Designing a nanobody against RecQ-mediated genome instability protein 2

The target is RecQ-mediated genome instability protein 2 from Mesangiospermae.

Target sequence: MDYKLAALKLMSGQLKDVSTSKSGMTFGGILFQRAWIQGTLVAQTEQGRFYVDDGTGIVELQLSNEHLLRNWKIGMYVMTIGLLFMRTGEPPLIRVHKMVDLSGSPDREAMWYLEVIEAYKMFYDFSFEE

Starting nanobody, numbered sequentially along the chain: QVQLVETGGGLVQAGGSLRLSCAASGNISGIFRMGWFRQAPGKQRELVAAINIILLAAYADSVKGRFTISRDNTKGSVYLQMNSLKPEDTAVYYCAARVLLSSGRTTNYWGRGTQVTVSS

Computed backbone of the complex, before any changes:
């Protein structure tokens, strides 16, 4: 698995539109492996995985030992990038490559929805409709 | 402000190949999406393939696996490699570019088209 493919900026609610096949996952016909999700940590499982909620859905985060050295707490607003795994009957899972605490930057939360909209309009939408 | 010129069309037998080229000129710095459309007689123009400035591409289902869109980032040219051509691919093929203007609005430019005819 080559992790050099760019992560797609997505809201968690868009993940229901991801298609899976033998050739991989696609969003709007775009082959990808990694998702960029930002949201609030709202719960932690007994295995130490976090749930992140961006207001449109829930994604579960699997953190490496290196990331677990950081003191993550429920209520933090985070940026997370990692390998996306779509699961039947459970929230999507991200195996985290990078995670950043954005709690001290409230403007980042306010702008995230617009950033996702812009990414879609510029890079994930292939239409030529006016 | 953007002019698009298609080349490479022609007559080819079923099963054959053609390569279309599209040269963009003028104020090309704002182009963020390019693509190929086709229009057969009596039918509506349809998207065949599109590619963006980070080289992500999408294809119509009818051409997946047979056609490949590519872009030369240094020239701003876009290409369509068409393999395993079928009579159903017969159409005028148009190059399109979508441009982000300084106003923040977007607009499309279209080429004049090139005829592709696939004989059985």
């Amino acid at each position: 698995m080559d992790y050099k493919l760019a992560a797609l900026k997505l809201m968690s609610g868009q993940l229901k539109d991801v298609s899976t096949s033998k050739s991989g996952m696609t969003f709007g016909g775009i082959l990808f492996q990694r998702a960029w999700i930002q949201g609030t940590l709202v719960a932690q499982t007994e295995q130490g995985r976090f749930y992140v909620d961006d207001g449109t859905g829930i994604v579960e985060l699997q953190l490496s030992n290196e990331h677990l050295l950081r003191n993550w707490k429920i209520g933090m607003y985070v940026m997370t990038i990692g390998l996306l795994f779509m699961r039947t009957g459970e929230p999507p899972l991200i195996r985290v490559h990078k995670m950043v605490d954005l709690s001290g930057s409230p403007d980042r939360e306010a702008m995230w929805y617009l950033e996702v909209i812009e990414a879609y309009k510029m890079f994930y939408d292939f239409s030529f409709e006016e | 402000q953007v002019q698009l010129v298609e080349t490479g069309g022609g007559l080819v037998q079923a099963g054959g190949s053609l390569r279309l080229s599209c040269a963009a000129s003028g104020n090309i710095s704002g182009i963020f999406r390019m693509g190929w459309f086709r229009q057969a007689p009596g039918k509506q123009r349809e998207l065949v393939a599109a590619i963006n400035i980070i080289l992500l591409a999408a294809y119509a289902d009818s051409v997946k696996g047979r056609f490949t869109i590519s872009r030369d980032n240094t020239k701003g040219s876009v290409y369509l490699q068409m393999n395993s051509l079928k009579p159903e691919d017969t159409a005028v093929y148009y190059c399109a570019a979508r441009v982000l203007l300084s106003s923040g609005r977007t607009t499309n430019y279209w080429g004049r088209g090139t005829q592709v005819t696939v004989s059985s």

All structures and binding effects described here are computed estimates that experiments would have to confirm.

Trial 1 made I51W in the binder's CDR2 and was computed to be unfavorable. I51 had only grazed target F126, and with tryptophan there was no reliable binding pose. The indole may have been too bulky for the site. The starting design remained the reference, the best so far, on which each trial was built.

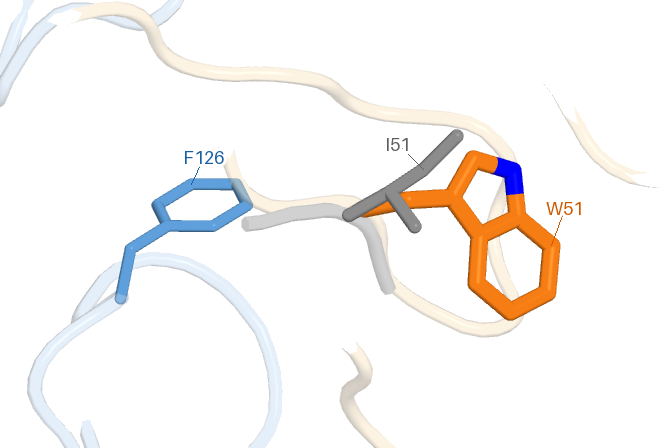
Binder I51W beside target F126, with the old side chain gray, the new one orange and target residues blue. Here and below, any dashes link polar atoms that lie close in one sampled model; only those that persist from model to model count as bonds in the text.

In trial 2, N52Y/A96E sharply decreased predicted affinity. N52 in CDR2 had packed against target F123 and hydrogen-bonded to its backbone, while A96 in CDR3 lay against target F128. The variant could not be placed confidently. Tyrosine probably could not mimic the short amide, and glutamate may have put a charge against a nonpolar ring, but either could have been responsible.

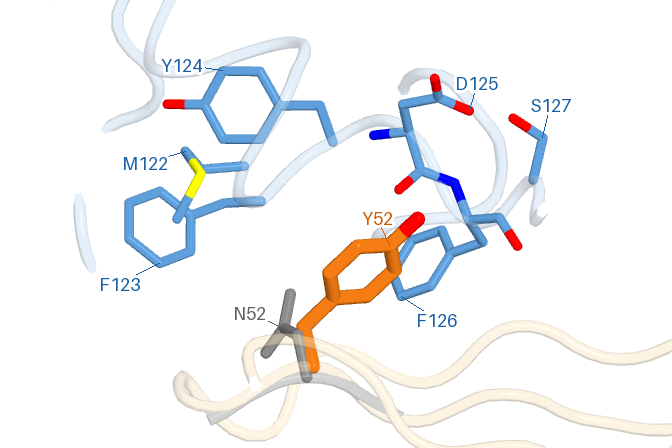
Binder N52Y, laid onto the reference pose, near target F123 and F126.

Trial 3, F32D in CDR1, was predicted to stabilize the complex and became the reference. F32 had rested on target M122, whereas aspartate made no lasting contact. Hydrogen bonds appeared elsewhere: between the backbones of binder Y59 and target G29, from framework K64 to target T26, and from the binder's N108 backbone to target E130. Removing the ring may have let the nanobody settle differently.

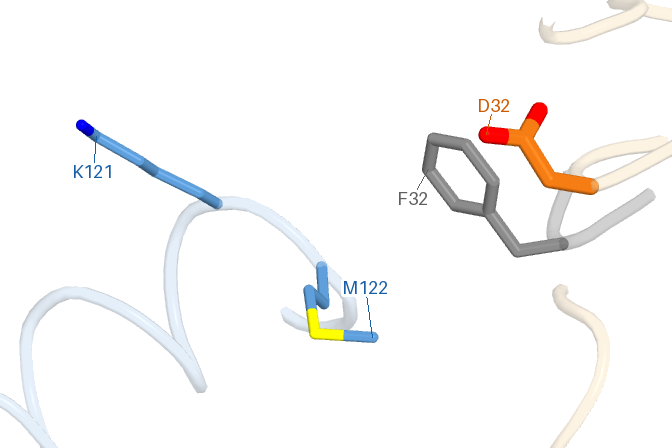
Binder F32D near target K121 and M122.

With I54L/A58K in CDR2, trial 4 left predicted affinity essentially unchanged and was not kept. Leucine packed on target F123 as isoleucine had, and lysine met the same target residues as alanine: G29, I30 and F126. Binder A57 gained a backbone hydrogen bond with target L31, perhaps offset by binder R33 losing its bond to the target's K121 backbone and its packing on D125.

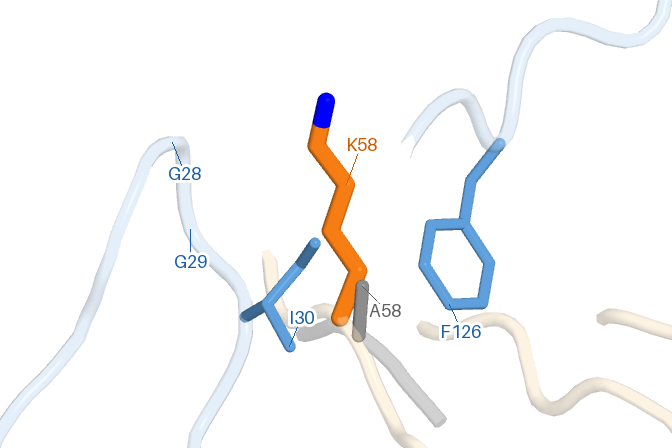
Binder A58K near target G29, I30 and F126.

Trial 5 tried I54S, which was computed to be unfavorable. Serine still touched target F123, and binder L56 now reached that ring too. Since leucine had been tolerated, the likely explanation is that F123 is better covered by a sizable hydrophobic side chain than by a small polar one.

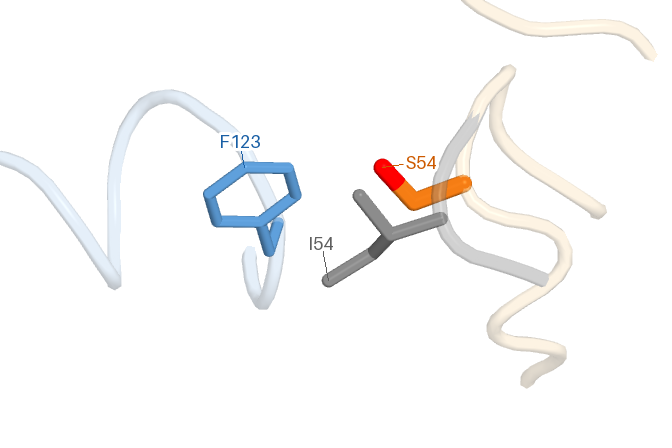
Binder I54S beside target F123.

L55G, in trial 6, was computed to be neutral and was not retained. Neither residue at this CDR2 position engaged the target consistently, so the leucine seemed dispensable. The binder's N108 backbone lost its hydrogen bond to target E130 at no evident cost.

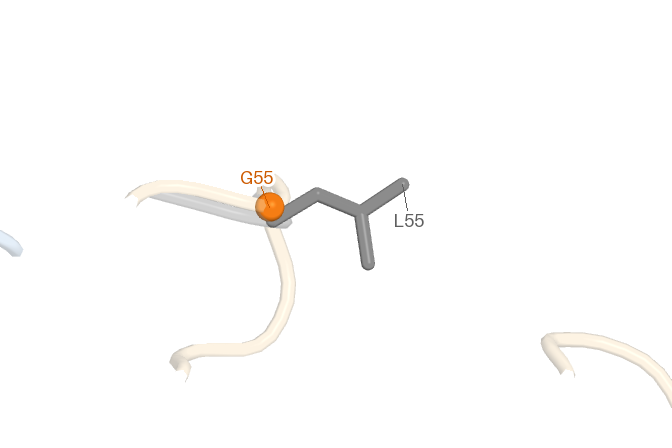
Binder L55G, with no target residue near enough to draw.

In trial 7, N52T/T107S was predicted to destabilize the complex severely. In the reference, N52 bonded to the target's F123 backbone and packed on F126, while T107 in CDR3 merely brushed target E130. No dependable pose emerged. The shorter threonine may have been unable to reach that backbone, making position 52 the likelier cause, although neither substitution was tested alone.

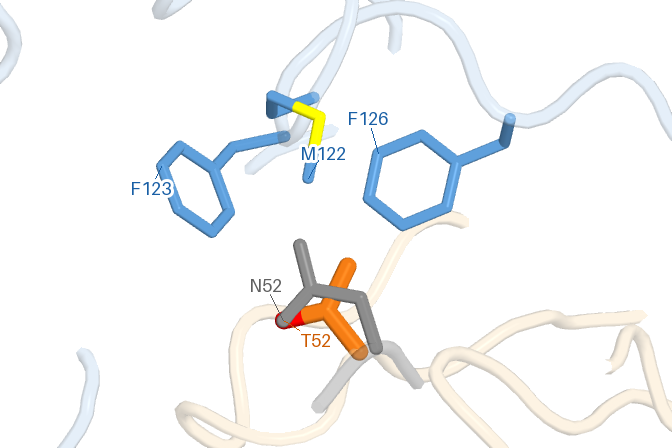
Binder N52T near target M122, F123 and F126.

Predicted affinity increased with A58Y in trial 8, and this became the reference. Alanine had touched target G29, I30 and F126; tyrosine lay against G28, G29 and F126. Glycines leave the backbone exposed, which plausibly suits a flat ring better than the flexible lysine tried earlier. Framework L47 picked up packing on target F128, and binder A57 formed a backbone hydrogen bond with target L31, although binder R33 gave up its K121 bond and D125 packing on the target.

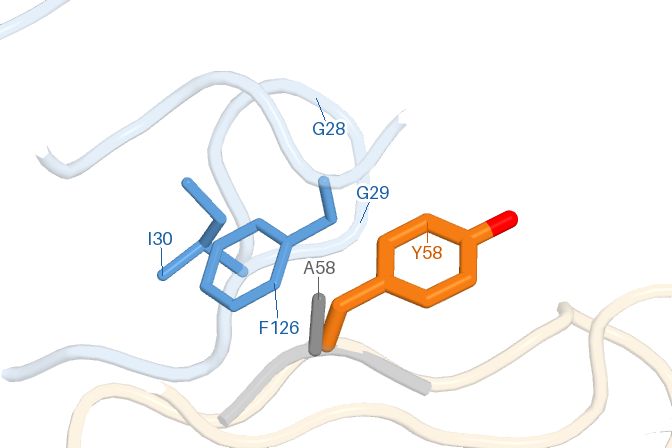
Binder A58Y near target G28, G29, I30 and F126.

Trial 9 introduced A57W in CDR2, which was computed to be strongly unfavorable. A57 had paired with target L31 through backbone atoms, and the tryptophan variant had no trustworthy pose. Such a bond needs no particular side chain, but a large ring might keep the backbones from meeting.

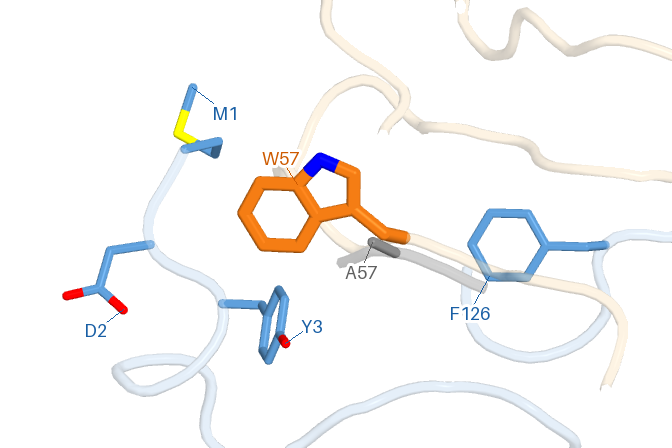
Binder A57W near target M1, D2, Y3 and F126.

The substitution in trial 10 was L56A, and predicted affinity decreased steeply. This CDR2 leucine had nestled against target L8, I30 and Y124; with alanine, the binding pose became uncertain. A methyl group was probably too small to fill that hydrophobic patch.

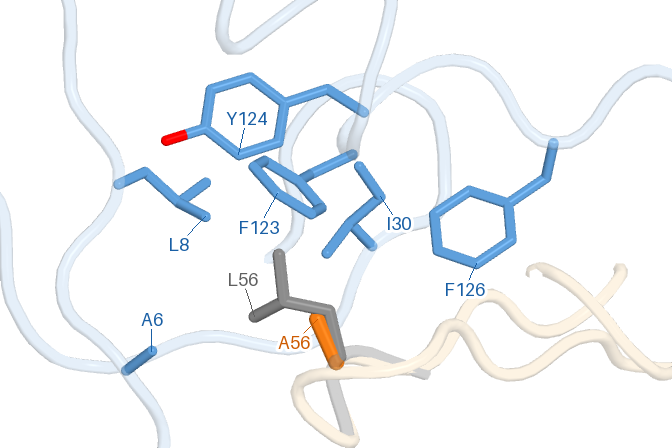
Binder L56A, laid onto the reference pose, near target L8, I30 and Y124.

Trial 11 combined I51M/L56W and was predicted to destabilize the complex greatly. Methionine, like isoleucine, hardly touched target F126. Tryptophan kept the leucine's partners and added target F123, but binder A57 and Y59 lost their backbone bonds with target L31 and G29, and Y59 stopped packing on L31. The larger ring may have pried the backbones apart, though a contribution from I51M cannot be excluded.

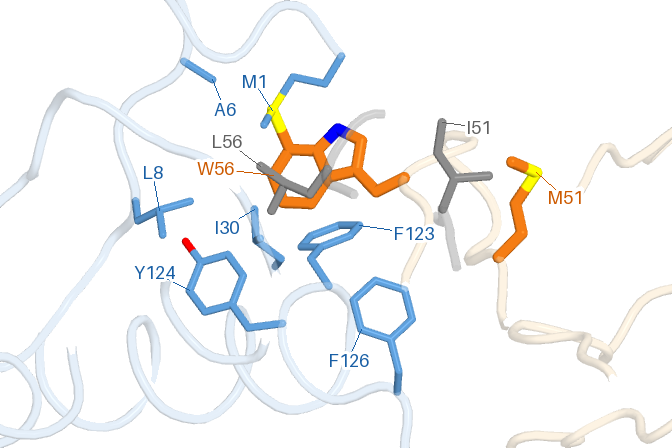
Binder I51M/L56W near target L8, I30, F123, Y124 and F126.

A57I made no appreciable difference to predicted affinity in trial 12, so alanine stayed. The backbone bond with target L31 survived, and binder L47 and L56 gained packing on target F126. Position 57 thus appeared to have room for a branched aliphatic side chain, though not for tryptophan.

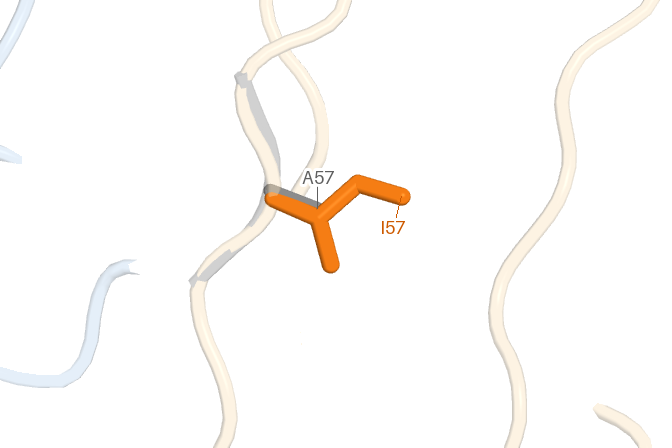
Binder A57I, with no target residue close enough to show.

Trial 13, A97L/R98K in CDR3, was computed to be favorable and became the reference. Leucine skimmed target F128 just as alanine had, and lysine packed on that ring as arginine had. These unchanged contacts did not explain the gain, and neither substitution could be credited separately.

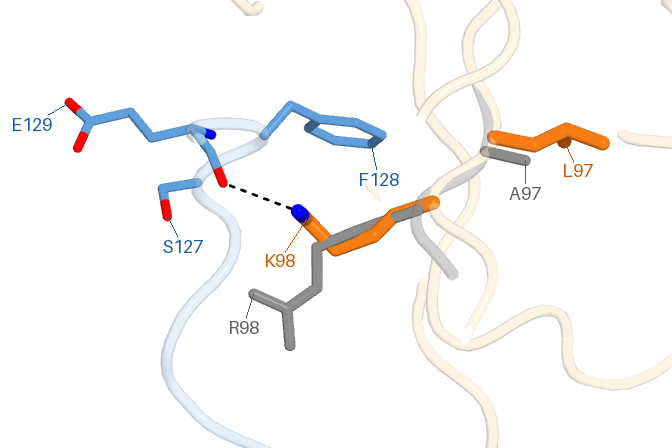
Binder A97L/R98K near target S127, F128 and E129.

In trial 14, R33Y in CDR1 caused a large decrease in predicted affinity. R33 had hydrogen-bonded to the backbone of target D125 and S127, formed a salt bridge with D125, and packed on F126 and F128. With tyrosine, no confident placement was found. A ring can pack, but it presumably could not replace the positive charge and multiple hydrogen-bond donors of arginine.

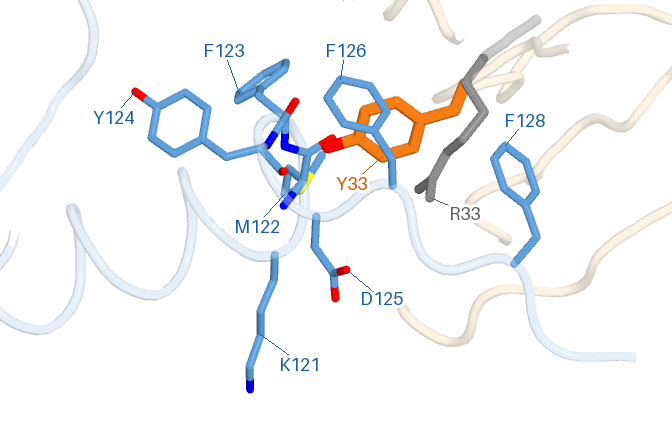
Binder R33Y near target D125, F126 and F128.

Trial 15 paired R33Y/N108G and was computed to be highly unfavorable. Besides removing the arginine, it took away a CDR3 asparagine that packed on target F128 and bonded to its backbone. The pose was again unresolved. Because R33Y alone had done as much, little could be inferred about N108G.

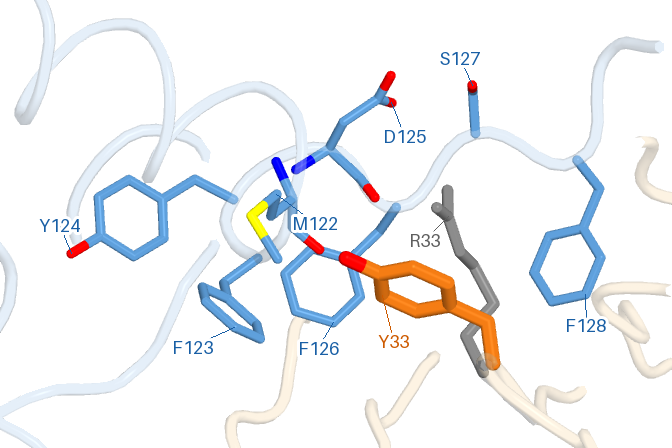
Binder R33Y, laid onto the reference pose, near target D125, F126, S127 and F128.

For A57F/Y59N in CDR2, trial 16 predicted a marked destabilization of the complex. Phenylalanine packed on target L31 but lost alanine's backbone bond to it. Asparagine kept the backbone bond with target G29 but lacked tyrosine's packing on L31, and binder R33 lost its salt bridge to target D125. This fitted the idea that aromatic rings crowd position 57, although losing Y59 may also have mattered.

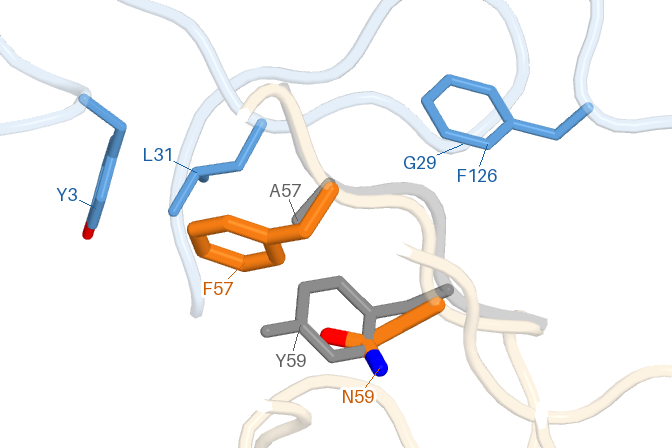
Binder A57F/Y59N near target Y3, G29, L31 and F126.

Predicted affinity decreased sharply with R33G/I51Y in trial 17. Glycine left no side chain to engage the target from D125 to F128, tyrosine added bulk where I51 had scarcely met target F126, and no reliable pose resulted. Both positions had been sensitive to single substitutions, so either change might have sufficed.

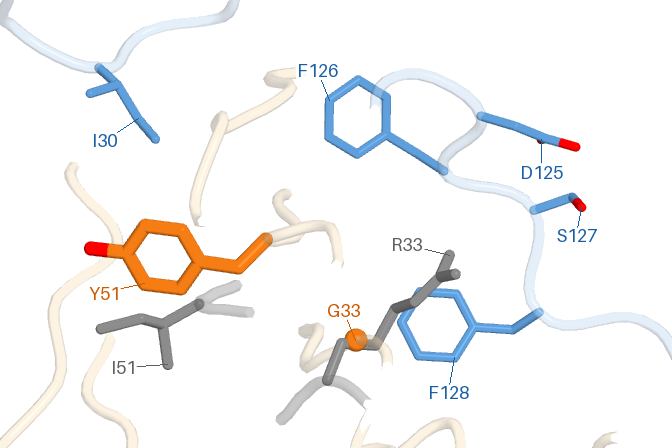
Binder R33G/I51Y near target D125, F126, S127 and F128.

Trial 18 made S103G in CDR3, which was computed to be neutral and was not adopted. Neither serine nor glycine held a contact with the target, consistent with a position outside the interface.

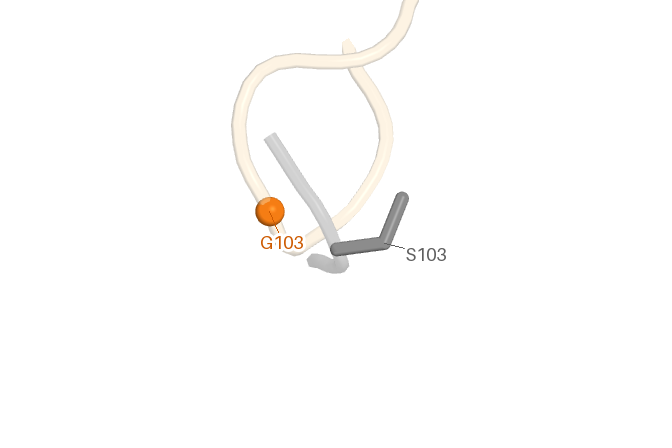
Binder S103G, with no target residue within drawing range.

The best design overall came from trial 13 and carried F32D/A58Y/A97L/R98K. Its predicted affinity was far higher than the starting nanobody's, and its interface was modelled with confidence.

Final sequence: QVQLVETGGGLVQAGGSLRLSCAASGNISGIDRMGWFRQAPGKQRELVAAINIILLAYYADSVKGRFTISRDNTKGSVYLQMNSLKPEDTAVYYCALKVLLSSGRTTNYWGRGTQVTVSS

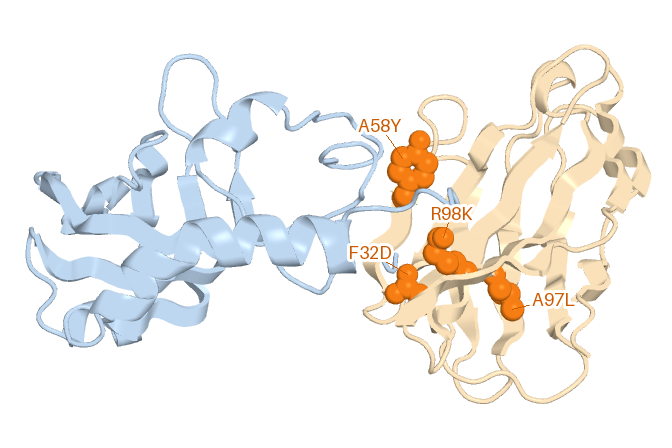
The final complex, with the target pale blue, the binder pale orange and side chains that differ from the start as orange spheres.

The predictions favor a binder that covers the target's aromatic residues F123, Y124, F126 and F128 while hydrogen-bonding to the nearby backbone. On the binder, that means arginine at 33 for target D125 and S127, probably asparagine at 52, a sizable aliphatic residue at 54 for target F123, and leucine at 56 for target A6, L8, I30 and Y124. Binder F37, L47, A96, K98 and N108 surround target F128, although their individual contributions were not isolated.

Along the target's G28 to L31 loop, the predictions favor tyrosine at binder position 58 and intact backbone pairing through 57 and 59, with alanine or isoleucine at 57. They also prefer aspartate to phenylalanine at 32 and support L97 with K98 as a pair, while 55 and 103 tolerate glycine. They argue against replacing R33, shrinking 54 or 56, and putting large rings at 51, 57 or probably 56, where extra packing may come at the cost of backbone hydrogen bonds.